# Antibody substitutions against a tail assembly chaperone

The target is a tail assembly chaperone from Actinomycetes.

Target sequence: MALLSKDQITAADDRKWEDVPVPEWGGTVRLLGMSGTERNAYQSSLVVLGHDGKPQRMNMADQLAKLVAKCLVGEDYERLFTDKEVKALGAKNGAVLERLGKIAQRLSGLRKEDMEDAEGKSEPTPSDASTTG

Starting Fv, with heavy (HC) and light (LC) chains each numbered sequentially: VH: EVQLQESGPSLVKPSQTLSLTCSVTGDSVTSTRWSWIRKFPGNKLEYMGYISSSGNARYHPSLKSRISITRDTSKNQHYLQLSSVTTEDTATYYCANSSLEYWGEGTLVTVSA VL: DIVLTQSPATLSVTPGDSVSLSCRASQSVRNNLHWYQQKSHESPRLLIKYATELLSGIPSRFSGSGSGTDFTLSINSVETEDFGMYFCQQSRQRIQTFGGGTKLEIK

Computed backbone of the complex, before any changes:
Amino acid sequence: MALLSKDQITAADDRKWEDVPVPEWGGTVRLLGMSGTERNAYQSSLVVLGHDGKPQRMNMADQLAKLVAKCLVGEDYERLFTDKEVKALGAKNGAVLERLGKIAQRLSGLRKEDMEDAEGKSEPTPSDASTTG
Amino acid sequence: EVQLQESGPSLVKPSQTLSLTCSVTGDSVTSTRWSWIRKFPGNKLEYMGYISSSGNARYHPSLKSRISITRDTSKNQHYLQLSSVTTEDTATYYCANSSLEYWGEGTLVTVSA
Amino acid sequence: DIVLTQSPATLSVTPGDSVSLSCRASQSVRNNLHWYQQKSHESPRLLIKYATELLSGIPSRFSGSGSGTDFTLSINSVETEDFGMYFCQQSRQRIQTFGGGTKLEIK
Repeated sequence: MALLSKDQITAADDRKWEDVPVPEWGGTVRLLGMSGTERNAYQSSLVVLGHDGKPQRMNMADQLAKLVAKCLVGEDYERLFTDKEVKALGAKNGAVLERLGKIAQRLSGLRKEDMEDAEGKSEPTPSDASTTG
Repeated sequence: EVQLQESGPSLVKPSQTLSLTCSVTGDSVTSTRWSWIRKFPGNKLEYMGYISSSGNARYHPSLKSRISITRDTSKNQHYLQLSSVTTEDTATYYCANSSLEYWGEGTLVTVSA
Repeated sequence: DIVLTQSPATLSVTPGDSVSLSCRASQSVRNNLHWYQQKSHESPRLLIKYATELLSGIPSRFSGSGSGTDFTLSINSVETEDFGMYFCQQSRQRIQTFGGGTKLEIK
């Protein structure tokens, strides 16, 4: 069995992505998972938290807007919002940002577990049974 | 409506560089990504790569060392260069938009001594 | 990379027959599977996008079904203009891939 070469590893298209319906915005968006470098940078940015130095949940919309901006791409897989445009994205519906952020976390491998899926409020589980596009 | 047209030489000698132009009308070359695809004798299609709206290119791994996709925004054109060609690069070359809905007419490039 | 396997390689039919063409992906592409027709000396023509969405201007005798790894293009009552090559294509990856094609020919 042959091991992968450096060139094969470098060339591999290993970033997950997903098209997500957003009826609140009248269409569908594309989310592309972060690279390892982008993920580490994002995780480091969360360190600005409570005055005692412990991680605390900040305003969810602000944290999720930052994450969504790194993952929200067009048909060409290029980001639609830069890091400087996070404030503009953060002005959008907070529930939409939360939904997109959870998907972005899953695509990027940020969570140790998929909390929504693991806690399974849905019975048939399937967000698809709840008609995801 | 988006229209695309390939142009360039139909015959290239081995070891030379194949250079093709795609002229885009009805859309801007900066509005989305633009793709190159080729069809080999025997009806095999290969997605060669694309240039993104921001001008970054991404290539099929088998071509990475030999391929370049660039653009000229003032002419609304994008370009394919494939270096060190062999007879195995004989194919019909197409440009297409991001969704591969709009294709050029295609141009046959023969690599022969 | 994701390999798309089309079958059969050749399908010989009489106009008026109904046919189904198969495309199987080596790993899930969800609904990111598209169907093209290519006649001799023509560019590929997109028929169906996202497995089931018929493009405007394509006759309703064409339809697509499937998701994940197993996809079908159906032509109800083949017409003489339908003969040619049919390709599936996946867009799950940024560098996309095509199936090897099915030739639909007159019997």

All structures and outcomes here come from calculation, and no affinity has been measured.

## Step 1: LC S91I and Q93N

Problem: What happens when LC S91I and Q93N enter the starting design?

Solution: Predicted binding is weaker. LC S91 hydrogen-bonds through its backbone to target Y77, while LC Q93 only grazes target D13, W17 and Y77. The variant cannot be placed reliably, so the cause is unclear.

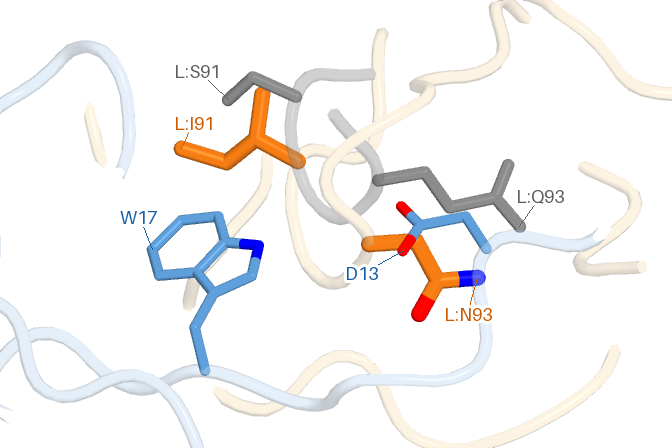
LC Q93N and S91I near target D13 and W17, with old side chains gray, new ones orange and target residues blue. The close-ups each come from a single predicted structure, whose polar contacts are dashed; the text counts only contacts that most of the models share.

## Step 2: HC R33M and LC R30E

Problem: How does the design fare with HC R33M and LC R30E?

Solution: The calculation disfavors the pair. HC R33 rests against target D76 and Y77, and LC R30 forms a salt bridge with target E18. Removing positive charge near these acids may be costly, but there is no dependable model to check.

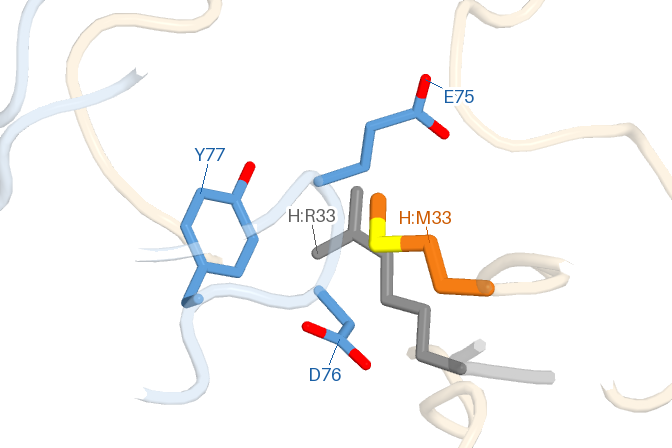
HC R33M with target E75, D76 and Y77.

## Step 3: HC Y50N and S53T

Problem: What do HC Y50N and S53T do in CDR-H2?

Solution: Predicted affinity is lower. HC Y50 skims target D76 and Y77, whereas HC S53 hydrogen-bonds to that aspartate through backbone and side chain. Threonine keeps a hydroxyl, but the variant's placement is too uncertain to show whether it is used.

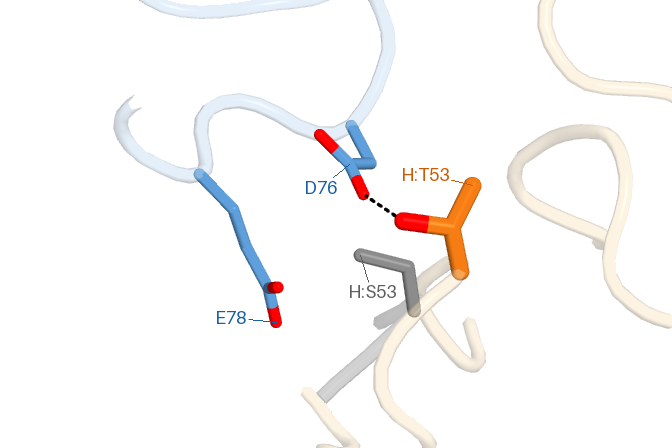
HC S53T with target D76 and E78.

## Step 4: HC R33M, LC N32Y and LC Q93K

Problem: What follows from combining HC R33M with LC N32Y and Q93K?

Solution: Predicted binding is much stronger, and this design becomes the current lead. LC Y32 keeps the asparagine's contact with target W17 and also reaches target D19, hydrogen-bonding to its backbone and side chain. LC K93 turns a glancing contact into a hydrogen bond with the backbone of target D13. HC M33 stays against target D76 but loses Y77.

Elsewhere, HC T32 gains a hydrogen bond to target E75, and LC R94 settles against target D13. The added polar contacts plausibly help, though no substitution can be credited alone.

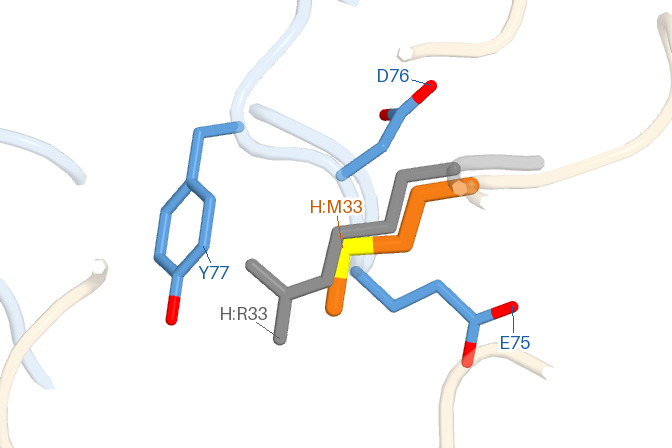
HC R33M beside target E75, D76 and Y77.

## Step 5: HC M33F, HC S53L and LC R94I

Problem: How does the current lead respond to HC M33F, HC S53L and LC R94I?

Solution: This set is disfavored by the calculation. HC F33 touches target E75 as well as D76, but HC L53 trades serine's side-chain hydrogen bond to target D76 for packing. LC I94 retains the backbone bond to target D13 and contact with Y77, while losing the D13 salt bridge and shedding a like-charge encounter with target R15. Extra packing apparently fails to repay the lost polar pairings.

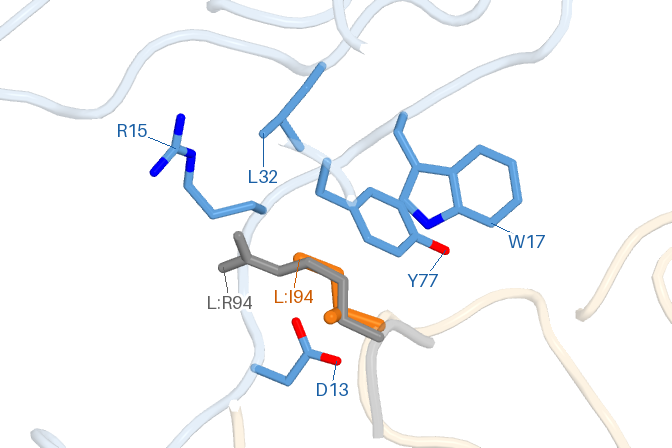
LC R94I among target D13, R15, W17 and Y77.

## Step 6: HC Y50L, HC S53V and LC R92Q

Problem: What is the effect of HC Y50L, HC S53V and LC R92Q?

Solution: Binding is predicted to weaken. HC L50 makes no lasting contact, and HC V53 gives up serine's hydrogen bonds to target D76. LC Q92 keeps its backbone bond to target W17 but lacks arginine's side-chain bond to that residue's backbone. HC T32 also releases target E75. These losses probably outweigh gains such as a bond from HC R58 to the target D76 backbone.

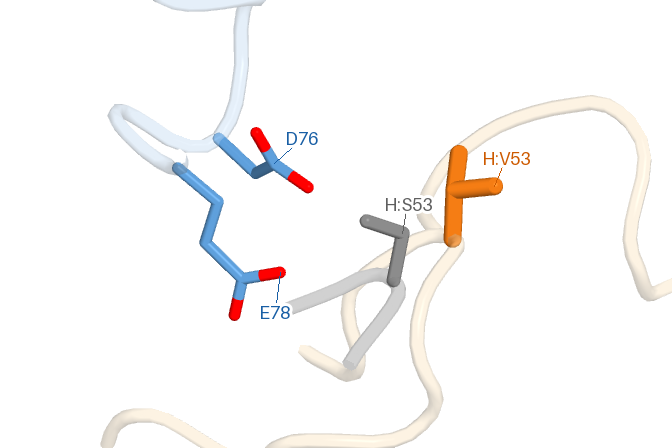
HC S53V with target D76 and E78.

## Step 7: HC S54K

Problem: What does HC S54K do on its own?

Solution: Predicted affinity is higher, and the lysine joins the current lead. Serine both touches and hydrogen-bonds to target E78, while lysine only lies against it. No salt bridge appears, so the contacts do not explain the gain. A positive charge near the acidic target loop may help at longer range.

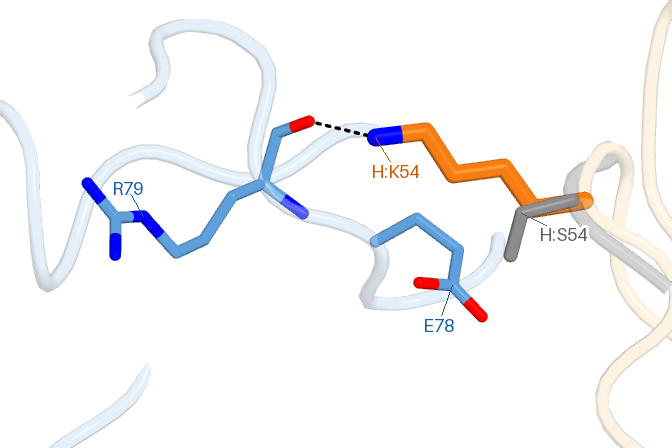
HC S54K near target E78 and R79.

## Step 8: HC T32L and S52G

Problem: How do HC T32L and S52G fare together?

Solution: The calculation strongly disfavors them. HC L32 replaces threonine's side-chain hydrogen bond to target E75 with a backbone bond and packing against target E75 and D76. HC G52 loses serine's hydrogen bond to target E78 and most of its packing. LC Y32 also loses its bond to target D19. New bonds from HC S31 and N56 seem insufficient compensation.

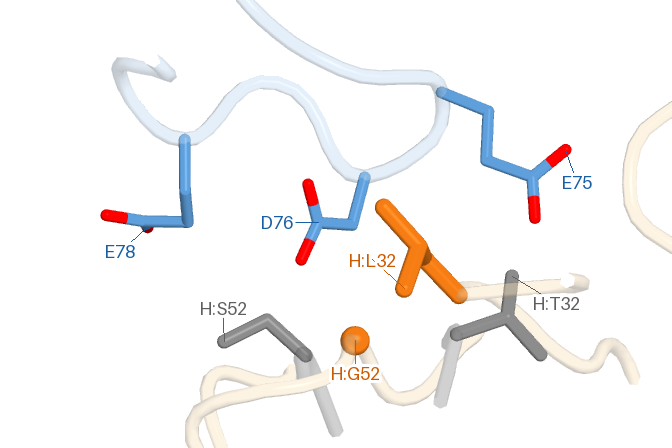
HC T32L and S52G with target E75, D76 and E78.

## Step 9: LC R30E and Y32R

Problem: What comes of LC R30E and Y32R in CDR-L1?

Solution: Predicted binding is essentially unchanged, and the current lead stays. LC R30 by now only brushes target E18, and glutamate makes no stable contact. LC R32 meets target W17 and D19 as tyrosine does, with a salt bridge to D19 replacing the hydrogen bond. Either side chain may suit this spot, although the substitutions could be offsetting each other.

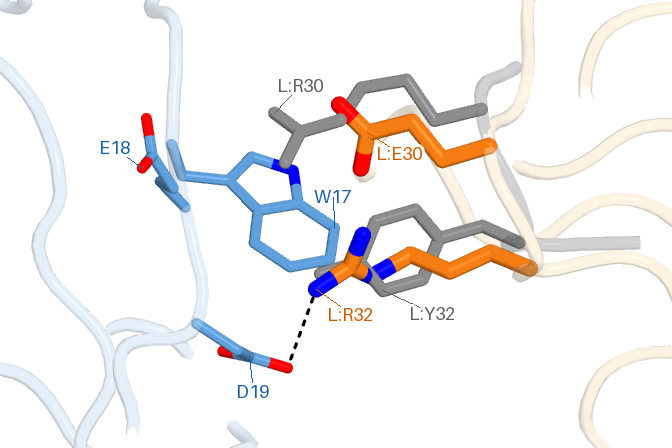
LC Y32R and R30E with target W17, E18 and D19.

## Step 10: HC S52G

Problem: What happens with HC S52G alone?

Solution: Predicted affinity falls. Serine nestles against target D76 and E78 and hydrogen-bonds to the latter, whereas glycine scarcely reaches D76. HC N56 gains contact with target E78, but apparently cannot replace the hydroxyl. The larger drop in step 8 suggests that HC T32L adds its own cost there.

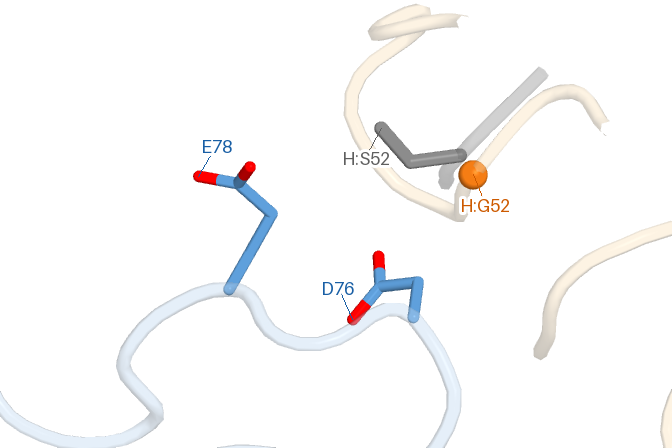
HC S52G with target D76 and E78.

## Step 11: HC T32D, HC Y50Q and LC R92L

Problem: Where do HC T32D, HC Y50Q and LC R92L take the design?

Solution: Predicted binding is far weaker. In the current lead, HC T32 bonds to target E75, HC Y50 is marginal, and LC R92 bonds to target W17. Aspartate could repel the glutamate, and leucine cannot donate a side-chain hydrogen bond. Without a trustworthy model of the variant, both remain conjectures.

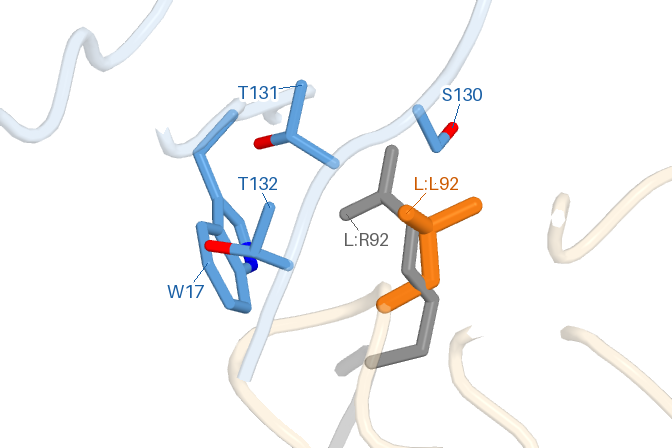
LC R92L with target W17, S130, T131 and T132.

## Step 12: HC S52Y

Problem: What is the result of HC S52Y?

Solution: Tyrosine is heavily disfavored by the calculation, and no reliable binding arrangement emerges. The serine sits against target D76 and E78, where a ring may not fit. Together with the glycine result, this suggests a need for a side chain both small and polar.

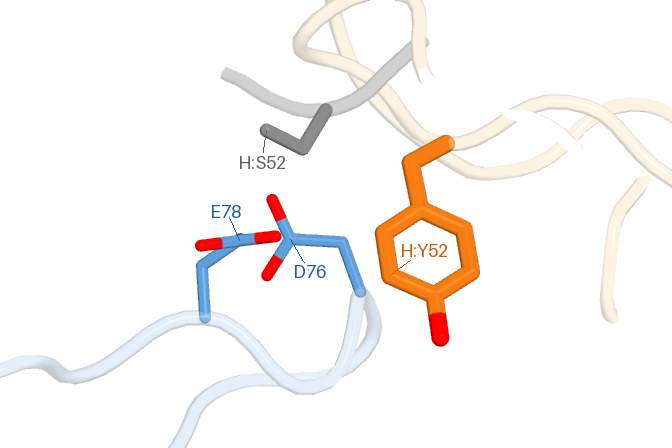
HC S52Y with target D76 and E78.

## Step 13: LC R30G and Q96P

Problem: How do LC R30G and Q96P affect the current lead?

Solution: Predicted binding is stronger, and both are carried forward. LC G30 drops arginine's faint contact with target E18, and neither glutamine nor proline at LC 96 engages the target consistently. The contacts offer no explanation, though glycine and proline could alter loop shape.

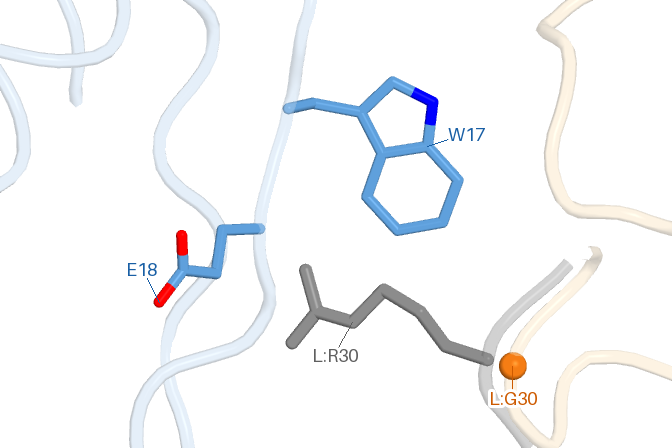
LC R30G near target W17 and E18.

## Step 14: LC Y32M

Problem: What does LC Y32M change?

Solution: Affinity is predicted to be lower. Methionine still lies against target W17 but loses tyrosine's hydrogen bond to target D19. Since arginine also engages both residues in step 9, a donor that reaches the aspartate probably matters.

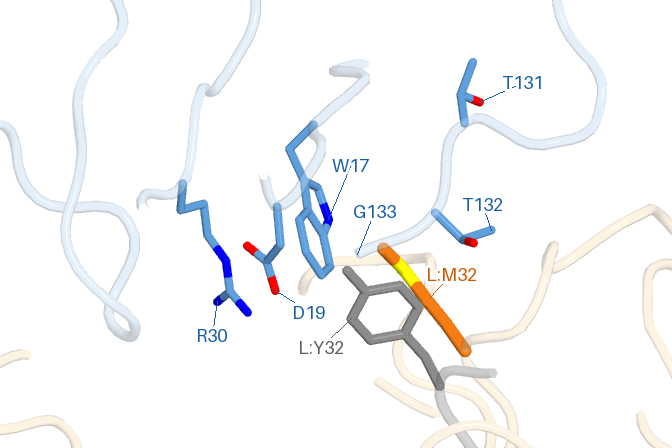
LC Y32M with target W17, D19 and R30.

## Step 15: HC K54T, HC N56Y and LC S91W

Problem: What follows from HC K54T, HC N56Y and LC S91W?

Solution: Predicted affinity drops sharply. HC T54 gains a hydrogen bond to target E78 but removes lysine's charge, while HC Y56 loses asparagine's bond to the same glutamate. LC W91, like serine, only skirts target W17 and Y77. Weaker attraction around target E78 is plausible, but the substitutions cannot be separated.

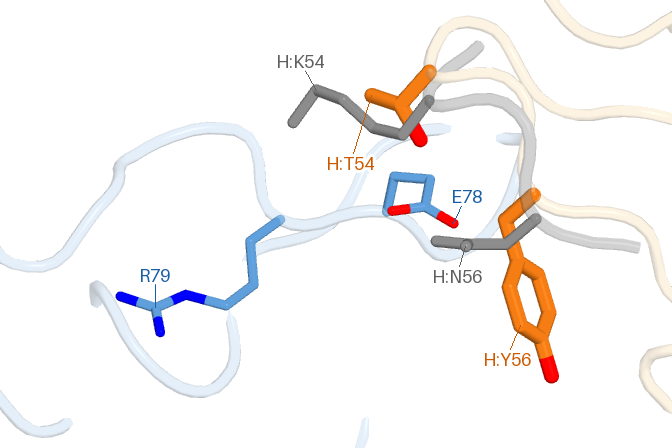
HC K54T and N56Y with target E78 and R79.

## What the predictions favor

The best design comes from step 13, with predicted binding much stronger than at the start and a confidently modelled interface. It carries HC R33M and S54K, plus LC R30G, N32Y, Q93K and Q96P.

Final sequence: VH: EVQLQESGPSLVKPSQTLSLTCSVTGDSVTSTMWSWIRKFPGNKLEYMGYISSKGNARYHPSLKSRISITRDTSKNQHYLQLSSVTTEDTATYYCANSSLEYWGEGTLVTVSA VL: DIVLTQSPATLSVTPGDSVSLSCRASQSVGNYLHWYQQKSHESPRLLIKYATELLSGIPSRFSGSGSGTDFTLSINSVETEDFGMYFCQQSRKRIPTFGGGTKLEIK

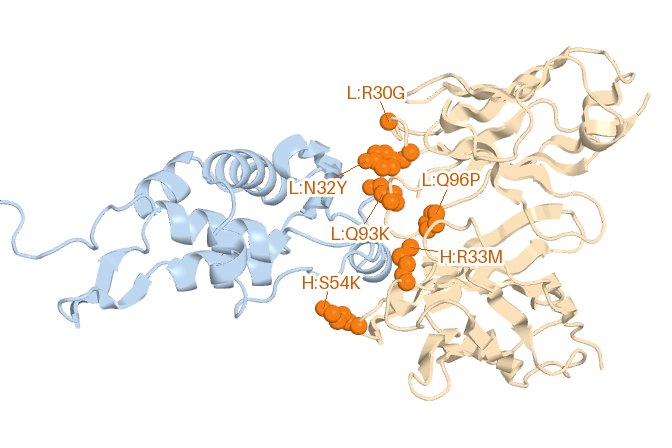
The final complex, with the target pale blue, the binder pale orange and side chains that differ from the start as orange spheres.

Along the target's acidic E75–E78 loop, the predictions favor compact polar side chains: HC T32 and S98 for target E75, HC S53 for target D76, and HC S52 and N56 for target E78. HC M33 adds packing, and lysine is preferred to serine at HC 54.

At target W17 and D19, they favor a long side chain at LC 32 that both packs and donates a hydrogen bond. LC R92 holds the target W17 backbone, while LC K93 and R94 engage target D13.

The clearest things to avoid are glycine or tyrosine at HC 52 and methionine at LC 32. Hydrophobic replacements at HC 32, HC 53, LC 92 and LC 94 are also disfavored, though that evidence comes only from combined substitutions.